# Designing a minibinder for a GTA-gp10 family protein

The target, a GTA-gp10 family protein from Allisonella: MMYNLDKITRRVKVMIGGREYALAFSLSSLQELEKYLGNINTLFTRGEIPTLNELVTAFWIALKGGGQNMEKKDAESLIASFCREYGLEKLTEIFFVTFALSGFLGKKTSDELLKQFVKDEDVKELSENNSSKNGKAAKHRK

The starting binder: SDEEKIKKLEELMKEIKKLKKATSEKKEETEDPKEKEFLRLRLFALSLIYGFLYLEYEWKKERAQ

Predicted complex (target, then binder):
Amino acid sequence: MMYNLDKITRRVKVMIGGREYALAFSLSSLQELEKYLGNINTLFTRGEIPTLNELVTAFWIALKGGGQNMEKKDAESLIASFCREYGLEKLTEIFFVTFALSGFLGKKTSDELLKQFVKDEDVKELSENNSSKNGKAAKHRK
Amino acid sequence: SDEEKIKKLEELMKEIKKLKKATSEKKEETEDPKEKEFLRLRLFALSLIYGFLYLEYEWKKERAQ
């Protein structure tokens, strides 16, 4: 299994180069993503594929959101190792799964992303706590 | 199959566009600065994921040919 989903902590744990890393997007992660990738038109203007730099930046911020304190250059080396080991397509898969666990996309979209990209047989703990206290409080006004 | 995955990606992209519209409308209605900022970031996140889904969709279409 390449990765594990931790719905309680909203993290994706992935093995890269024999070490385990955690990926997550928090609110501060999104603010940072916008700081570095904030031109929405950049995504639509290229019309074909995101650039490698954009993928690297997104993963660097997800690594920090997961608790790793690293510089962008360290993330670049790590992502190069990831792509040698698993391929570029797996990098985008982990990105979708990490976003799905964040809670920012809504439950329906998150569930569909997970169904699309995560094989049921490879997932240990996918369902959220059936208590809604964390996710519902963030999405619904009190 | 790739054809099934392509159709599911199309449906997901449609749902994201719908959610972006609803989120934008909610952001305009909301006066709480913290909630407004959260919704703005959500719109950015939805746009970003849409771009990467479009990449995945295009890549699968090319391989299906």

Every structure and outcome here comes from computer prediction, with nothing measured in a laboratory.

## The middle and end of helix 2

Binder Phe52 rests against target Pro50, Leu55, Phe95 and Phe96, and binder Trp59 against target Glu89. Would Phe52Val with Trp59Ile make a stronger or weaker candidate than the starting reference?

Weaker, the prediction suggests. Val52 touches target Thr92, and Ile59 target Leu88. Removing the Phe52 ring may leave space unfilled, though either replacement could be responsible.

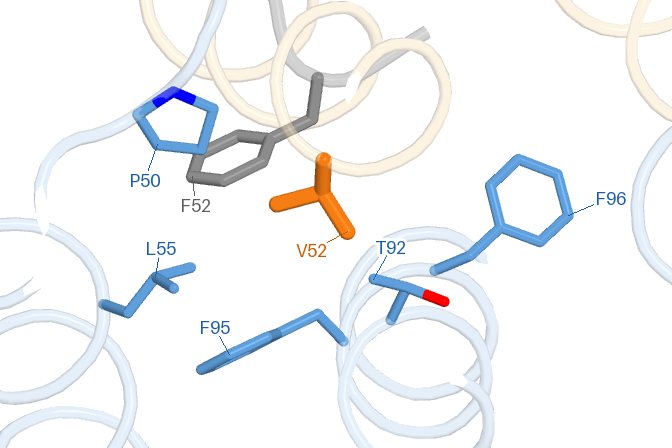
Phe52Val, old side chain gray and new orange, with target Pro50, Leu55, Thr92, Phe95 and Phe96 in blue. Each close-up shows one of several predicted models, with close polar atoms joined by dashes; the discussion ignores those that don't recur across predictions.

Binder Leu48 and Ile49 both touch target Phe95 and Phe99, with Ile49 also reaching Phe96 and Leu105. Is the binder improved by Leu48Phe with Ile49Leu?

It appears not; predicted binding worsens. Phe48 reaches target Leu33, Leu43 and Ala58, but both positions lose Phe95, and binder Phe52 loses target Phe96. Neighboring rings at 48 and 52 may crowd each other.

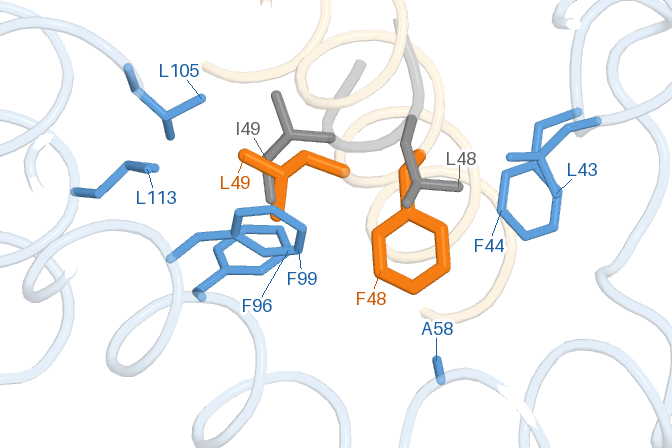
Leu48Phe and Ile49Leu near target Leu43, Ala58, Phe96 and Phe99.

Binder Glu56 lies against target Phe96, and binder Trp59 against target Glu89. Relative to the reference, does Glu56Leu with Trp59Ile bind more tightly or loosely?

More tightly, as modelled, and this candidate becomes the reference. Leu56 contacts target Glu89, Phe96 and Phe117, while Ile59 meets Leu88 and Glu89. Leucine plausibly suits these aromatic surroundings better than a charge does, though neither replacement is tested alone.

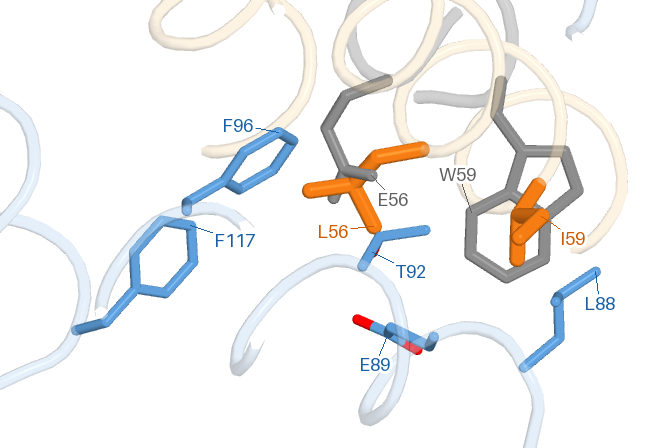
Glu56Leu and Trp59Ile with target Leu88, Glu89, Phe96 and Phe117.

## Around target Phe104 and Glu34

Binder Lys8 grazes target Gln116, and binder Arg42 hydrogen-bonds to the backbone of target Phe104. Would Lys8Arg with Arg42Gly be stronger or weaker?

Much weaker, by prediction, with no reliable bound arrangement emerging. Glycine cannot reproduce arginine's hydrogen bond and may also destabilize the helix.

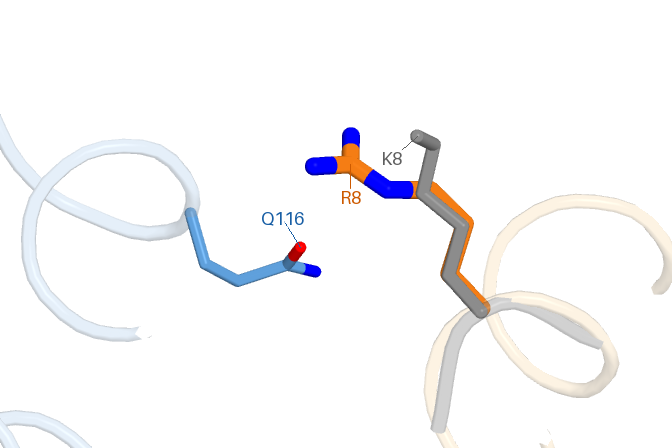
Lys8Arg near target Gln116, with the candidate laid onto the earlier pose.

At the same two sites, is the binder improved by Lys8Arg with Arg42His?

It appears not; computed binding worsens sharply. Arg8 forms a salt bridge with target Glu112, and His42 leans on target Phe104 without the hydrogen bond. Histidine may be too short to make it.

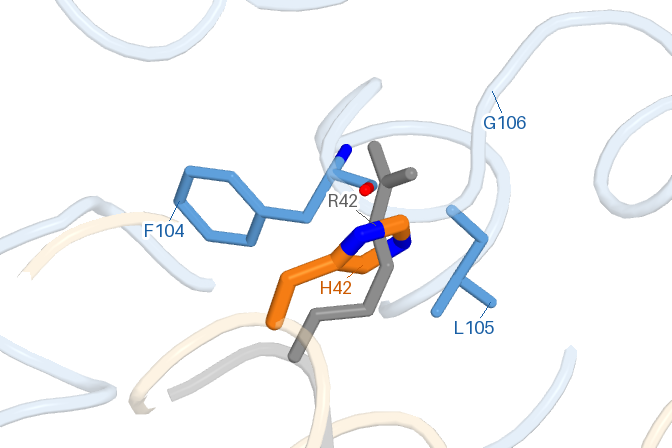
Arg42His beside target Phe104, Leu105 and Gly106.

Does Arg42Leu alone, replacing that same partner of the target's Phe104 backbone, give a tighter or looser binder?

Far looser, the model indicates. Leu42 touches target Leu105 but has no side-chain hydrogen-bond donor. This isolates position 42, and the missing bond could explain all three losses there.

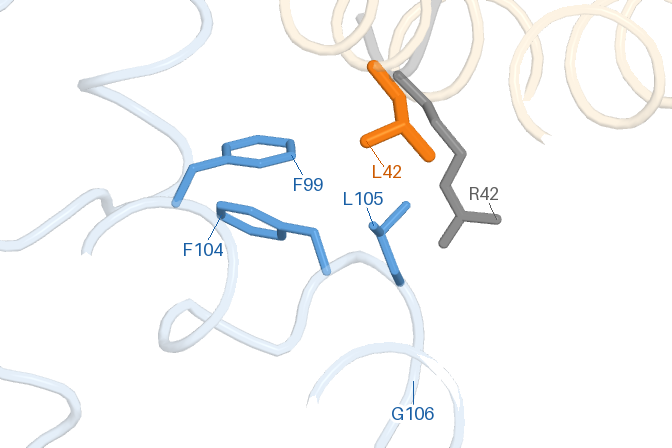
Arg42Leu with target Phe99, Phe104, Leu105 and Gly106.

Binder Arg40 forms a salt bridge with target Glu34. Would Arg40Lys be a stronger or weaker candidate?

Much weaker, it is predicted. Lys40 hardly reaches Glu34. Positive charge alone seems insufficient; arginine's longer reach and forked tip probably secure the pairing.

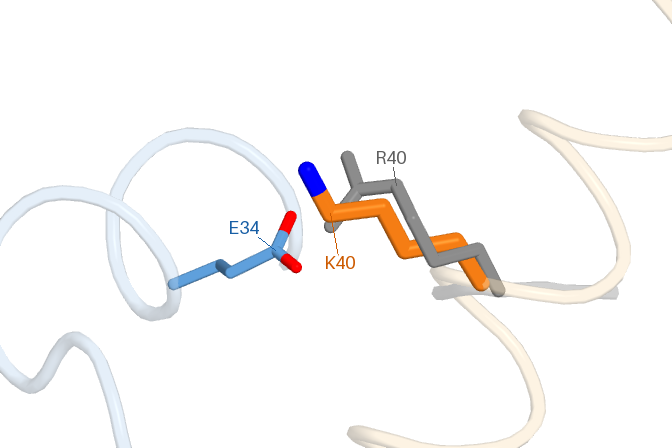
Arg40Lys opposite target Glu34.

## Along the hydrophobic face

Binder Leu48 contacts target Ile40, Phe95 and Phe99, and binder Ile49 contacts target Phe96, Phe99 and Leu105. Is the binder improved by Leu48Phe with Ile49Lys?

It appears not; modelled binding falls steeply and the pose changes. Lys49 now lies by target Thr45 and Gly47, while Phe48 takes over Ile49's former partners. The rearrangement probably avoids burying lysine's charge.

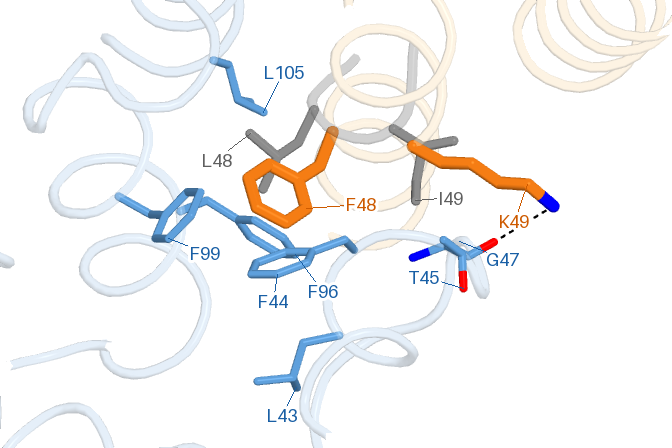
Leu48Phe and Ile49Lys near target Thr45, Gly47, Phe96 and Phe99, with the old binder laid onto the new pose.

Binder Leu53 touches target Phe96, and binder Leu55 touches target Ile49, Pro50, Leu55, Leu88 and Thr92. Is Leu53Val with Leu55Ile tighter or looser than the reference?

Far looser, in the prediction. Val53 keeps Phe96, but Ile55 loses target Leu55 and Leu88. Both new side chains branch close to the backbone, which may shorten their reach and suit the helix less well.

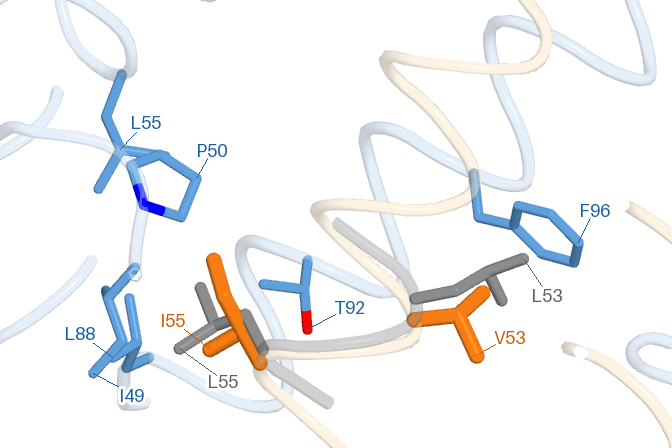
Leu53Val and Leu55Ile with target Ile49, Pro50, Leu55, Leu88 and Phe96.

Binder Arg40 pairs with target Glu34, and binder Tyr50 rests on target Phe44. Would Arg40Gln with Tyr50Glu be stronger or weaker?

Much weaker, by computation. Gln40 only brushes Glu34, and Glu50 finds no lasting partner. Losing the salt bridge, the aromatic packing or both could explain it.

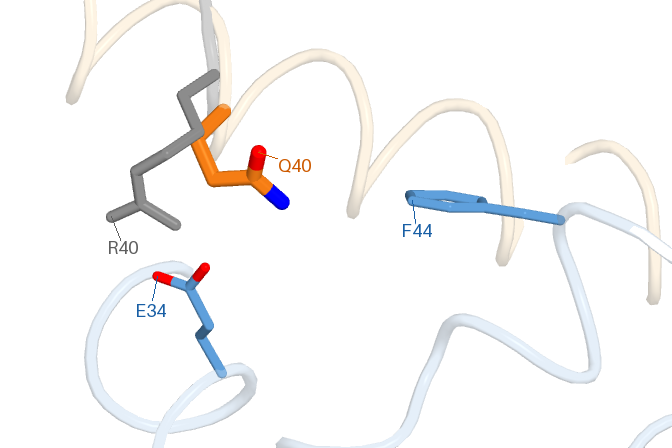
Arg40Gln with target Glu34 and Phe44.

Binder Phe44 covers target Leu33, Glu34, Leu37 and Ile40, while binder Gly51 skims target Leu43, Glu48 and Pro50. Is the binder improved by Phe44Ile with Gly51Ala?

It appears not; predicted binding is far worse. Ile44 loses both target leucines, while Ala51 presses against target Leu43 and Pro50. Isoleucine may underfill its site, or alanine may crowd a close approach.

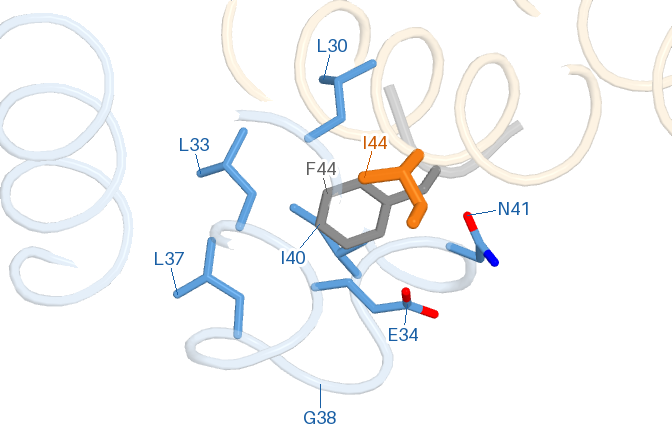
Phe44Ile among target Leu33, Glu34, Leu37 and Ile40.

Binder Glu15 sits at the edge of target Lys108, and binder Leu48 against target Ile40, Phe95 and Phe99. Does Glu15Met with Leu48Gln bind more tightly or loosely?

More loosely, as modelled. Met15 reaches target Glu112 and Leu113, but Gln48 retains only Phe99. A polar amide probably fits this oily pocket poorly.

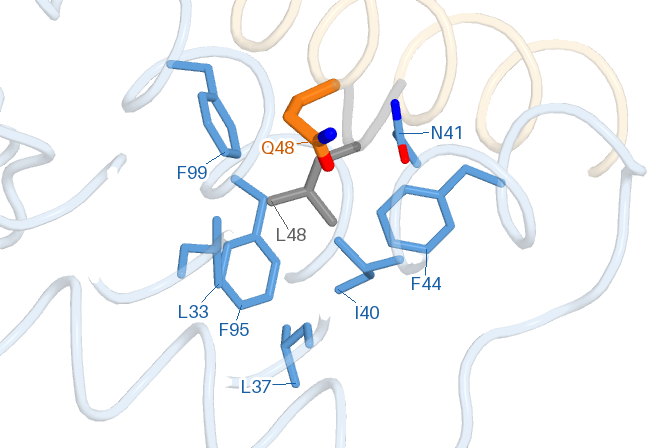
Leu48Gln near target Ile40, Phe95 and Phe99.

## Where the two helices meet the target

On helix 1, binder Leu19 makes only glancing contact with target Leu105 and Thr109. Would Leu19Asn be a stronger or weaker candidate?

Much stronger, the prediction says, and it becomes the reference. Asn19 hydrogen-bonds to both Thr109 and the Leu105 backbone. Its amide apparently satisfies polar groups that leucine could not.

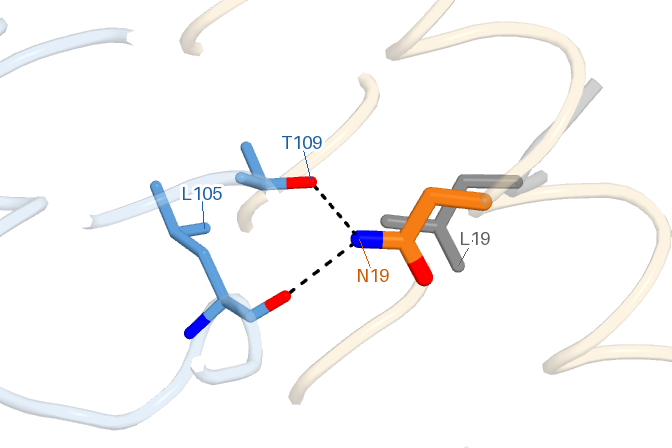
Leu19Asn beside target Leu105 and Thr109.

Binder Leu48 now touches target Ile40 and Phe99, and binder Phe52 touches target Pro50, Leu55, Ala58, Phe95 and Phe96. Is the binder improved by Leu48Phe with Phe52Val?

It appears so; predicted binding improves, and both replacements join the reference. Phe48 adds target Leu37, Glu54, Ala58 and Phe95, while Val52 sits against Thr92 and Phe96. Each replacement lost earlier in other pairings, so they may be complementary, with valine making room for the ring a helical turn away.

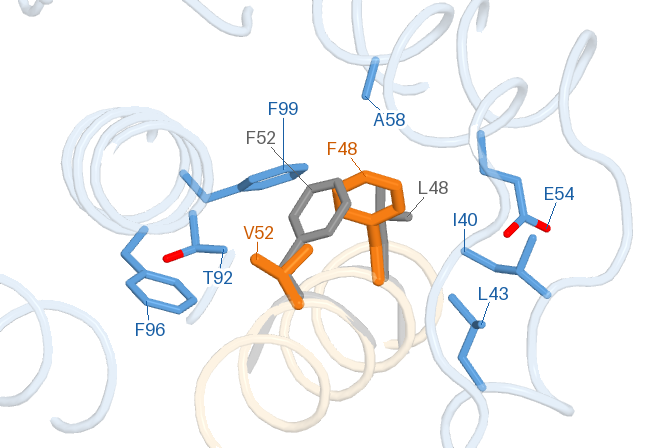
Leu48Phe and Phe52Val with target Ile40, Glu54, Ala58, Thr92 and Phe96.

Binder Lys8 lies against target Gln116, and binder Ala45 against target Phe99. Is Lys8Trp with Ala45Arg tighter or looser than the reference?

Far looser, by prediction, with no dependable pose to inspect. A long, charged arginine probably cannot fit alanine's hydrophobic niche, although tryptophan may contribute.

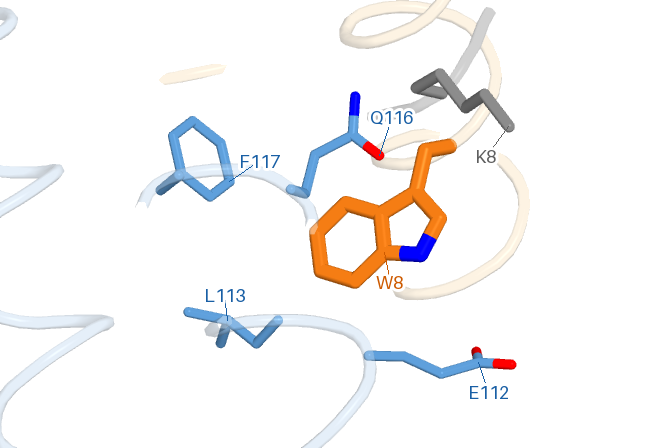
Lys8Trp near target Glu112, Leu113, Gln116 and Phe117.

Binder Tyr54 lies across target Gly47, Glu48 and Ile49. Would Tyr54Asn be stronger or weaker?

Neither; it seems about equivalent in the model, and the reference keeps tyrosine. Asn54 loses target Ile49 but hydrogen-bonds to the backbone of target Phe44 and Glu48, perhaps offsetting the lost packing.

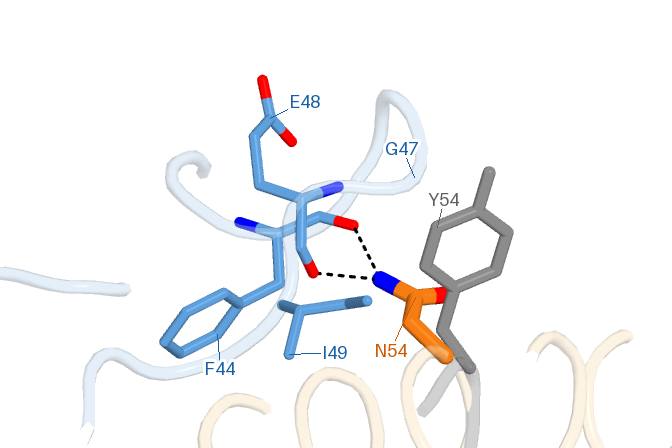
Tyr54Asn with target Phe44, Gly47, Glu48 and Ile49.

Binder Ile16 lightly touches target Thr109, and binder Leu46 rests on target Leu105. Is the binder improved by Ile16Ser with Leu46Lys?

It appears not; computed binding drops markedly. Both positions keep their partners, so their contacts do not explain the loss. Making both polar might weaken packing between the binder's own helices.

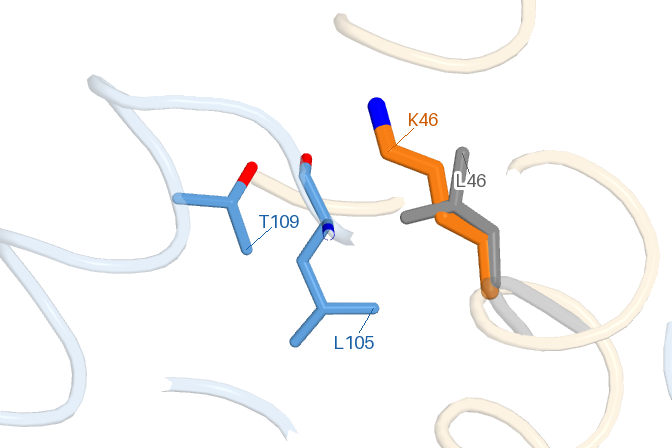
Leu46Lys near target Leu105 and Thr109.

Binder Ile49 contacts target Phe96, Phe99 and Leu105, and binder Val52 contacts target Thr92 and Phe96. Does Ile49Met with Val52Phe give a tighter or looser binder?

Far looser, it is predicted. Met49 adds target Leu113, and Phe52 regains Pro50, Leu55 and Phe95, but binder Phe48 loses Phe95. Competition between the rings is again plausible, though methionine may share the blame.

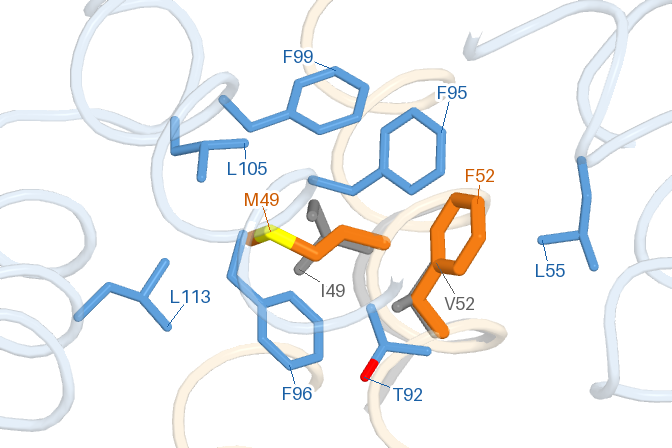
Ile49Met and Val52Phe with target Leu55, Phe95, Phe96 and Leu113.

## The whole interface

The best design carries Leu19Asn, Leu48Phe, Phe52Val, Glu56Leu and Trp59Ile. It is predicted to bind far better than the start, with a confidently modelled interface.

Its sequence: SDEEKIKKLEELMKEIKKNKKATSEKKEETEDPKEKEFLRLRLFALSFIYGVLYLLYEIKKERAQ

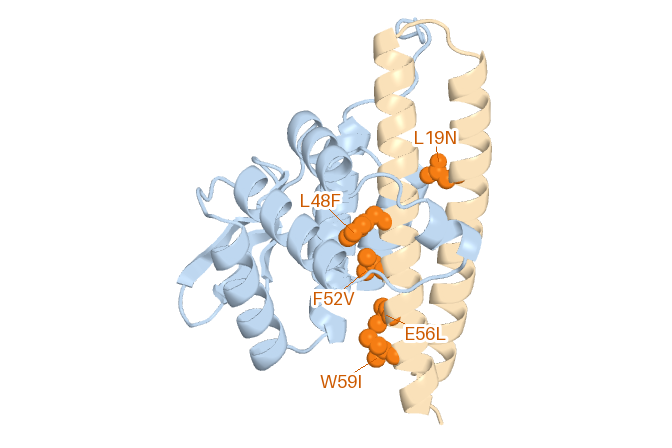
The final complex, target pale blue and binder pale orange, with side chains that differ from the start as orange spheres.

The predictions favor a hydrophobic face on binder helix 2 against the target's leucines and its Phe95, Phe96 and Phe99. That face has rings at binder positions 44, 48 and 50, a small Ala45, and aliphatic side chains at 46, 49, 52, 53, 55, 56 and 59. Most of these preferences come from paired replacements, so individual contributions remain uncertain.

Single replacements give firmer support to three polar anchors: binder Arg40 for target Glu34, binder Arg42 for the target's Phe104 backbone, and binder Asn19 for target Thr109 and the Leu105 backbone. Binder position 54 accepts either tyrosine or asparagine.

The predictions argue against replacing either anchoring arginine, placing polar or charged side chains at binder positions 45, 46, 48 or 49, and putting rings at both 48 and 52.